Mutating a minibinder against a Caulobacter DUF1842 protein

The binder covers a surface of beta strands and neighbouring loops on a DUF1842 domain-containing protein from Caulobacter, where hydrophobic side chains lie alongside polar and basic ones. All structures and outcomes here are computed predictions, not laboratory measurements.

Target sequence: MTAEVGTLHTQKTASDVLGLYFVKAVVGNAGTPGAPLVNLALSVQAASGHVAGIAEITQAVPGGNHRFPVTGQIYQTGFGPNHQLVSLQGEFVYSVPPPAIGSFLANFTAALSVDQQWNGSGGFNYVTTHVENVPVKNIA

Starting 72-residue binder: SEEEEDELFDILVENKPEGDKKKGKFILRLIVPQLKGFSKEERKVLFRAAVAENPDLFSEDMLDEVIKKLFQ

This is the structural model for those sequences.
């Protein structure tokens, strides 16, 4: 609690002076076995809306774990408590699980609707997996 | 930790022009505590992103050295 408040205060102070802060968040149904999760570690430039960082997909299936750079943009929507719309994109090499052989460049996309604390909801796509209307939770 | 913050500040102060050293040190004091909640690999990526967004605050020559000393 105190550490989270201290971290949040520091992020707001840096955002107030630099327009720059960092986010750690999870997208997905974390309590659902087998659900895909996206772990985000992001640098946010609030003035431009630019986002850059790392996404890590975890899912308990073959070919369900990937880590890759992401970039994106924040748009301020001005309505509701989840007034930030976040668009993220990334690419990674997908290796087909055995016994098949091969790999291809796969796309990751996400769209999130979050409050100032990066809590809210969203969805994402990776390979053939499409996920909608799952929680976004700040964990930093 | 305070030691990691001090090392980062010392490196960056040494590599900044005199007027920019005070501005850079102030900015780093705002940034470095936020990075403590991230893994070493995450801190590297996020610090590089911060430098890219603010090129006038950080010289390119400092990036690899800062990563070695702070996020190793």
């Amino acid at each position: 609690m105190t550490a989270e408040v201290g971290t949040l205060h520091t992020q707001k102070t840096a955002s107030d002076v630099l327009g720059l802060y960092f986010v750690k968040a999870v997208v997905g149904n974390a309590g659902t076995p087998g659900a895909p999760l996206v772990n985000l570690a992001l640098s946010v430039q609030a003035a431009s809306g630019h986002v850059a960082g790392i996404a890590e997909i975890t899912q308990a299936v073959p070919g369900g774990n990937h880590r890759f750079p992401v970039t994106g943009q924040i748009y301020q929507t001005g309505f509701g408590p989840n007034h930030q719309l976040v668009s993220l994109q990334g690419e990674f090499v997908y290796s087909v699980p055995p016994p098949a052989i091969g790999s291809f460049l796969a796309n990751f996309t996400a769209a999130l609707s979050v409050d100032q604390q990066w809590n809210g909801s969203g969805g994402f796509n990776y390979v053939t997996t499409h996920v909608e209307n799952v929680p976004v939770k700040n964990i930093a | 930790s305070e030691e990691e913050e001090d090392e980062l500040f010392d490196i960056l102060v040494e590599n900044k022009p005199e007027g920019d050293k005070k501005k850079g040190k102030f900015i780093l004091r705002l940034i470095v505590p936020q990075l403590k909640g991230f893994s070493k690999e995450e801190r590297k990526v996020l610090f590089r992103a911060a430098v890219a967004e603010n090129p006038d605050l950080f010289s390119e020559d400092m990036l690899d050295e800062v990563i070695k000393k702070l996020f190793q």

At the start, the binder's second helix lies against target A14, V17, L18, L20 and F22. Binder F38 follows in a loop, and the third helix reaches across target F22, K24, A41 to S43, G53 and I54.

If the binder is given L30K, it will likely bind the target better. The leucine, in the second helix, rests against target A14, V17 and L18, whereas the lysine finds no lasting partner. Binder Q34 also loses its hydrogen bond to the backbone of target F22. These losses do not explain the gain, but L30K becomes the running best.

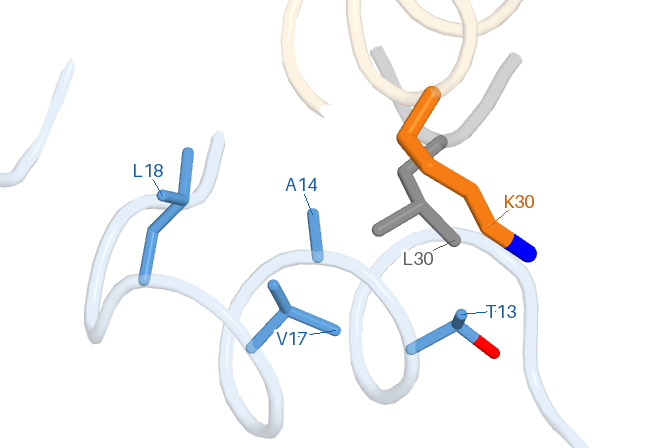
L30K beside target A14, V17 and L18, with the old side chain gray, the new one orange and target residues blue. Dashes in these pictures mark polar contacts in a single prediction; the text follows the consensus of the predictions, so the two can differ.

With I31F/V45Y/E53Y, predicted binding weakens. Binder F31 keeps the isoleucine's contacts with target L20 and F22, and Y45 adds target P69 to G53 and I54. Binder Y53 still touches target H50 but loses the glutamate's hydrogen bond to it and the contact with Q45. That polar loss may matter, though the mutations cannot be separated.

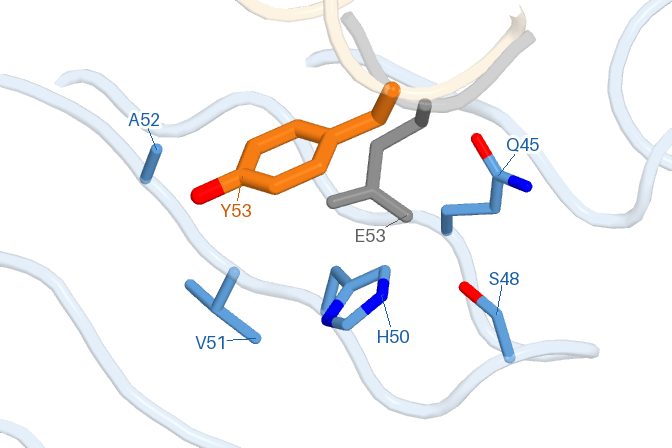
E53Y near target Q45, S48 and H50.

If Q34N/E42Y is tested, it should come out far behind the running best. Beforehand, binder Q34 touches target F22, while E42, in the third helix, meets target A41 and forms a salt bridge with R67. The variant cannot be placed reliably on the target, so its new contacts are unknown.

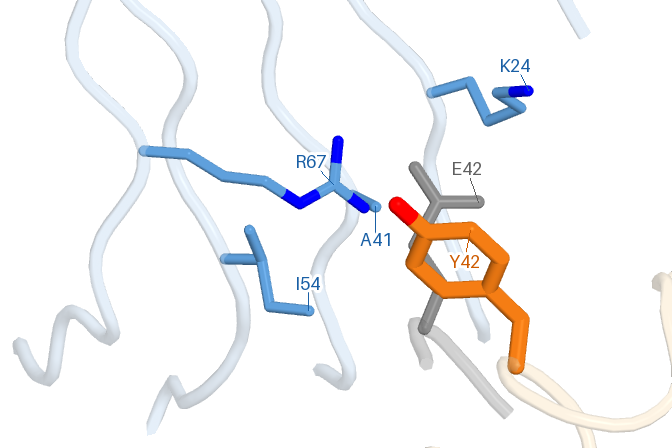
E42Y laid onto the earlier design's pose, near target K24, A41 and R67.

When E42Y is applied alone, contact with the target should weaken sharply. Again no dependable binding mode emerges, so this mutation suffices for a large loss. A likely reason is that a bulky, neutral ring cannot replace a carboxylate near target K24 and R67.

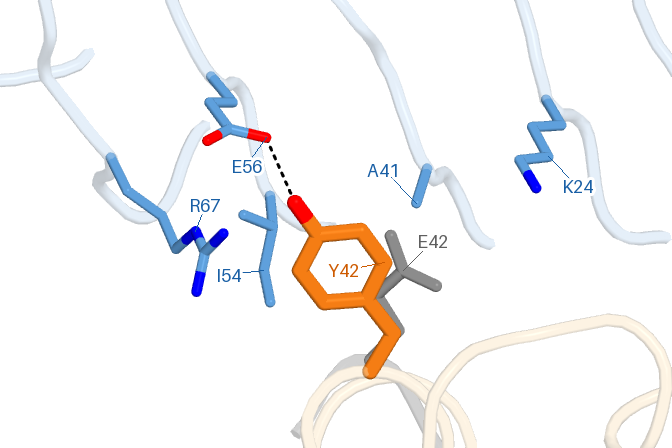
E42Y among target K24, A41, E56 and R67.

If the binder is given F38Y/L46G, it will likely bind far worse. Binder F38 lies against target F22, V23, K24 and A41, and L46 against target F22, A41, L42 and S43. The new arrangement is uncertain. Tyrosine brings a hydroxyl to this largely nonpolar patch, while glycine removes a side chain and tends to loosen helices; either could be responsible.

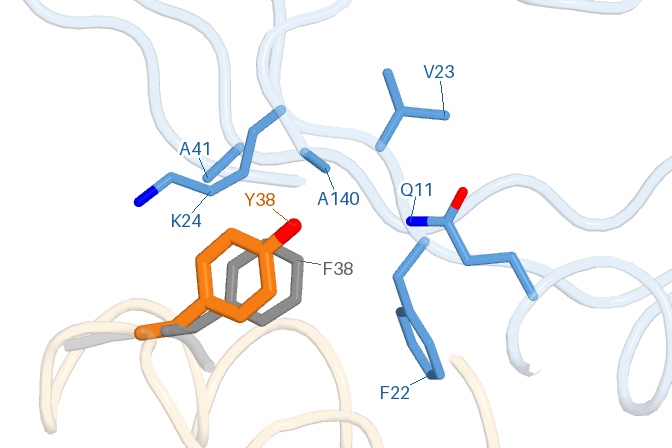
F38Y overlaid on the earlier pose, with target F22, V23, K24 and A41.

With E41Q/L46R, modelled binding drops steeply, and the binder has no clear position. Binder E41 only grazes target I54 and R67, whereas L46 sits within the patch around target F22. A long, charged side chain in that patch is the likelier cause, although it is not tried alone.

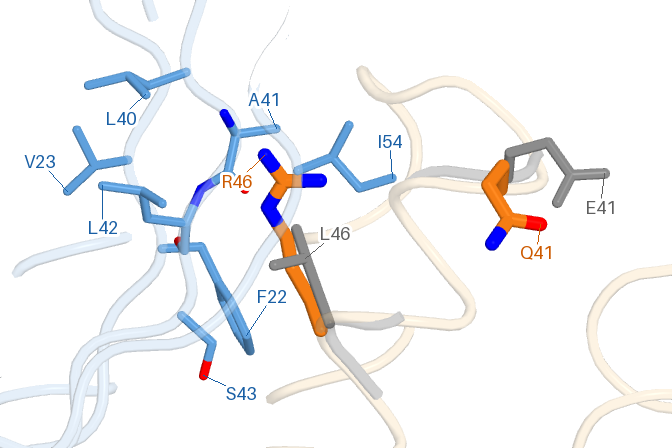
L46R and E41Q laid onto the earlier pose, near target F22, A41, S43 and I54.

If L35Y/F38D/E53D is tested, it should fall far behind the running best. Binder L35 and F38 both touch target F22 beforehand, and E53 hydrogen bonds to target H50. No trustworthy complex results. Swapping the aromatic ring for a small acid plausibly costs hydrophobic packing, but the other mutations may contribute.

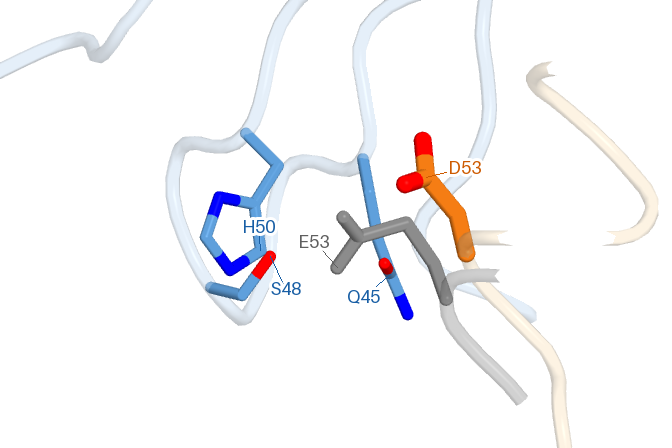
E53D beside target Q45, S48 and H50.

When Q34H is applied, the hold on the target should weaken. The glutamine, in the second helix, leans on target F22, while the histidine variant has no reliable placement. A rigid ring may fit here less easily than a flexible amide side chain.

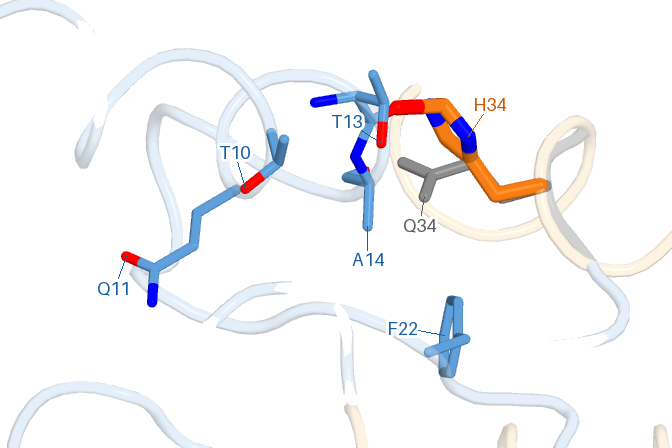
Q34H near target T13, A14 and F22.

Given E42V/E53N, the binder will likely bind much worse. Valine cannot form binder E42's salt bridge to target R67, and asparagine shortens and neutralizes the side chain facing target Q45 and H50. The new contacts are unresolved, but the result fits a need for an acid at binder position 42.

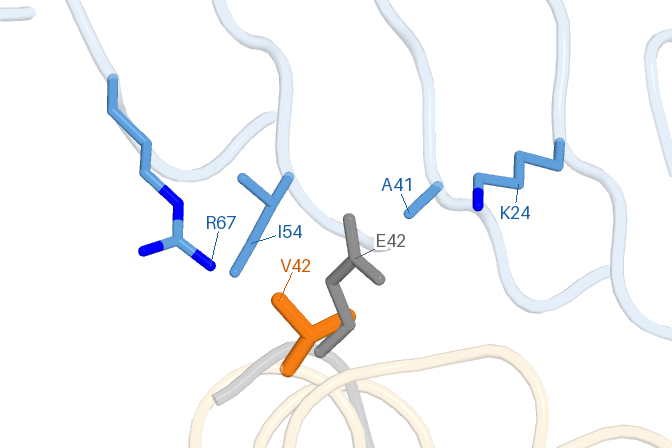
E42V with target K24, A41, I54 and R67.

With L35M/E41Y, binding is expected to weaken. Binder M35 touches target F22 as the leucine does, and Y41 settles against target I54 and R67, which the glutamate only brushes. The added contact brings no net benefit, and the contacts leave the decline unexplained.

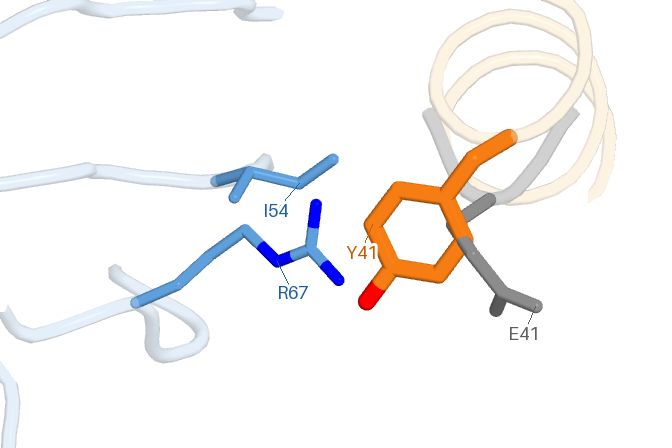
E41Y beside target I54 and R67.

If Q34E/A50V is tested, it should come out about level with the running best. Binder E34 keeps target F22 and adds K12, while V50, in the third helix, meets target L20 and F22 as the alanine does. There seems to be room for a slightly larger nonpolar group. The running best still carries only L30K.

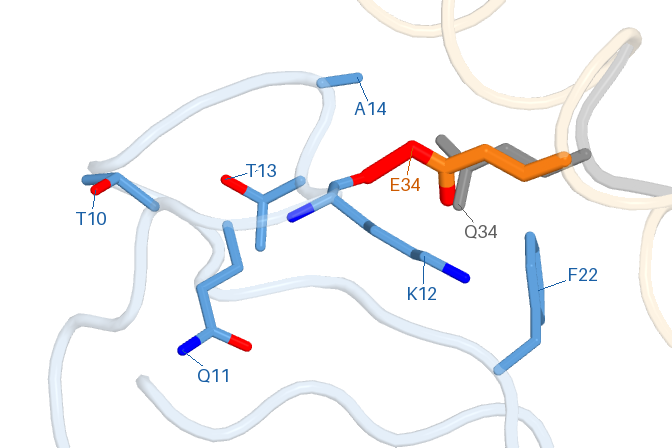
Q34E near target K12, T13 and F22.

When I31E is applied, contact with the target should weaken greatly. The isoleucine extends from the second helix onto target L20 and F22, and with glutamate no convincing complex forms. Stripping water from a carboxylate to set it against these hydrophobic residues is probably too costly.

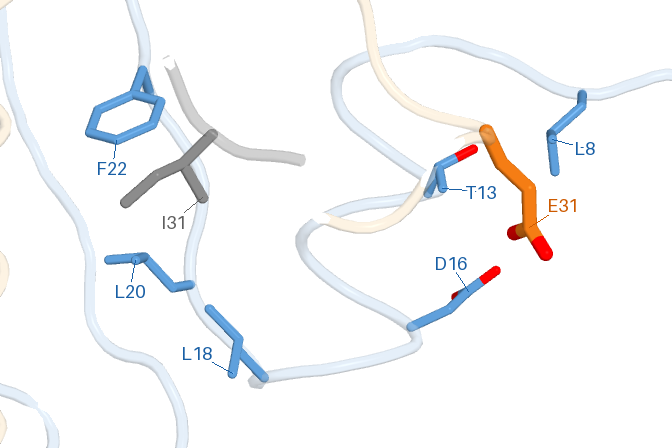
I31E overlaid on the earlier pose, with target L18, L20 and F22.

If the binder is given I31L/E53K, it will likely bind far worse, and its position becomes uncertain. Leucine keeps the hydrophobic character facing target L20 and F22 but changes the branching. Lysine reverses the charge of the side chain that hydrogen bonds to target H50. Either shape or charge could account for the loss.

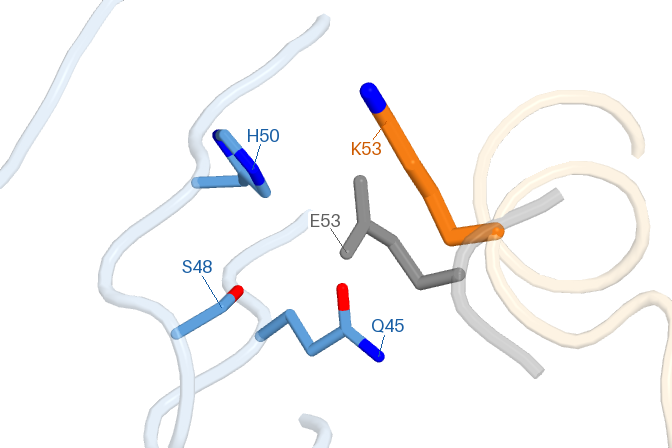
E53K beside target Q45, S48 and H50.

With E41R/E53D, predicted binding improves greatly. In the third helix, R41 lies against target I54 and R67, which the glutamate scarcely reaches, despite bringing two positive charges together. Binder D53 gives up target Q45 but retains the hydrogen bond to H50. Arginine's long side chain may pack well enough to offset repulsion, or the shorter acid may fit better. Neither is isolated, and both join the running best.

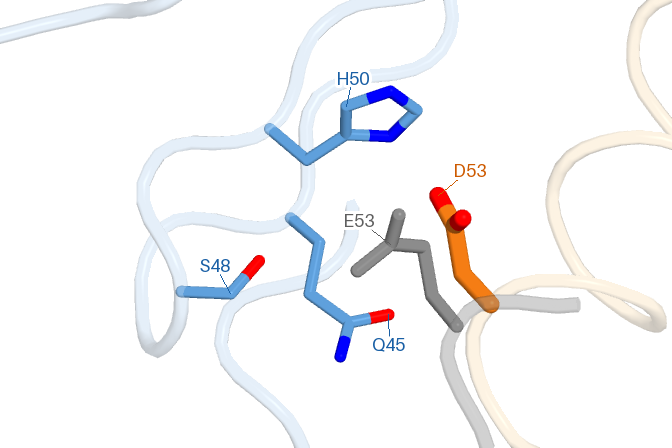
E53D with target Q45, S48 and H50.

If F26Q/A52L/M62H is tested, it should come out ahead of the running best. Binder Q26 loses the phenylalanine's contact with target V17, and binder positions 52 and 62 have no stable target contact before or after. Elsewhere, binder I27 moves from target L18 to S15, and Q34 gains target K12 and a hydrogen bond to the T13 backbone. The benefit may therefore be indirect, through the seating of the second helix. All three mutations are carried forward.

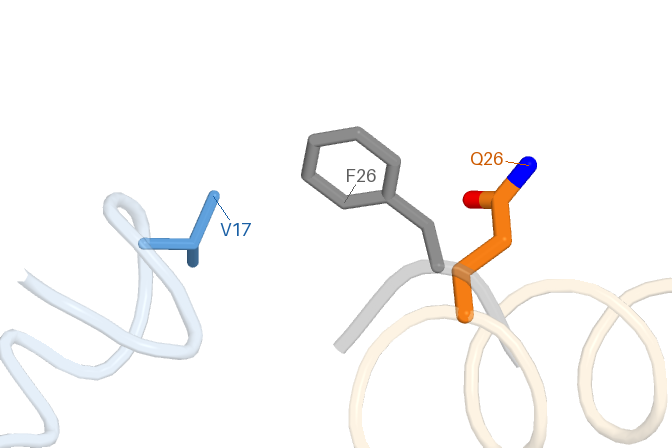
F26Q beside target V17.

When N54E is applied, contact with the target should weaken considerably. In the loop after the third helix, both asparagine and glutamate hydrogen bond to target Q45. Binder I27 regains target L18, but Q34 loses target K12 and A50 loses target L20. The extra length or charge may shift the binder, though these modest changes hardly explain so large a drop.

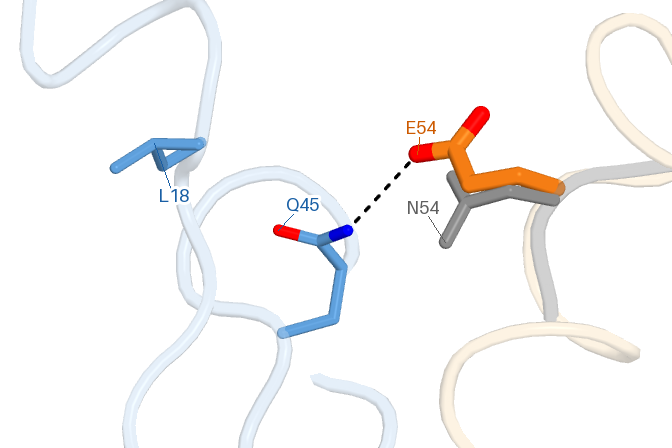
N54E near target L18 and Q45.

The best design overall carries F26Q/L30K/E41R/A52L/E53D/M62H. It is predicted to bind far better than the start, with a confidently modelled interface.

Final sequence: SEEEEDELFDILVENKPEGDKKKGKQILRKIVPQLKGFSKRERKVLFRAAVLDNPDLFSEDHLDEVIKKLFQ

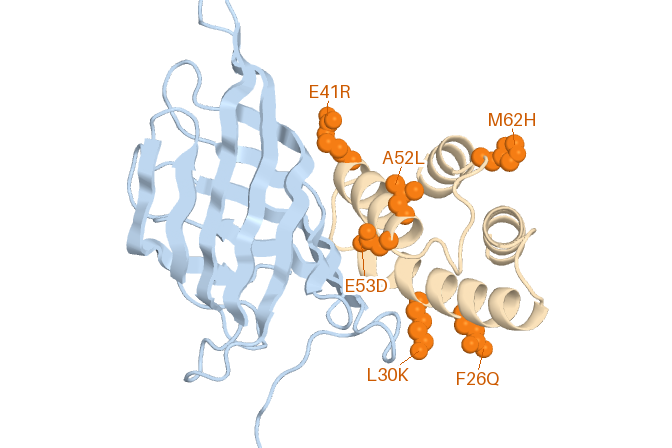
The final complex, with the target pale blue, the binder pale orange and side chains that differ from the start as orange spheres.

The predictions favor a hydrophobic centre on the binder: I31, L35, F38 and L46 around target F22, a small nonpolar residue at position 50 by target L20, and V45 over target G53 and I54. Around it, they favor binder E42, whose salt bridge goes to target K24 in the final design and R67 in an earlier one, Q34 by the target T13 backbone, and N54 facing target Q45. Binder R41 against target I54 and D53 at target H50 are favored as a pair. Polar residues suit the edge, with lysine preferred to leucine at binder position 30 and glutamine accepted at 26.

On the binder, the predictions argue against glutamate at 31 or 54, tyrosine at 42 and histidine at 34. Less directly, because the evidence comes from combined mutations, they discourage adding charge or removing bulk at 38 and 46, and giving up the acid at 53.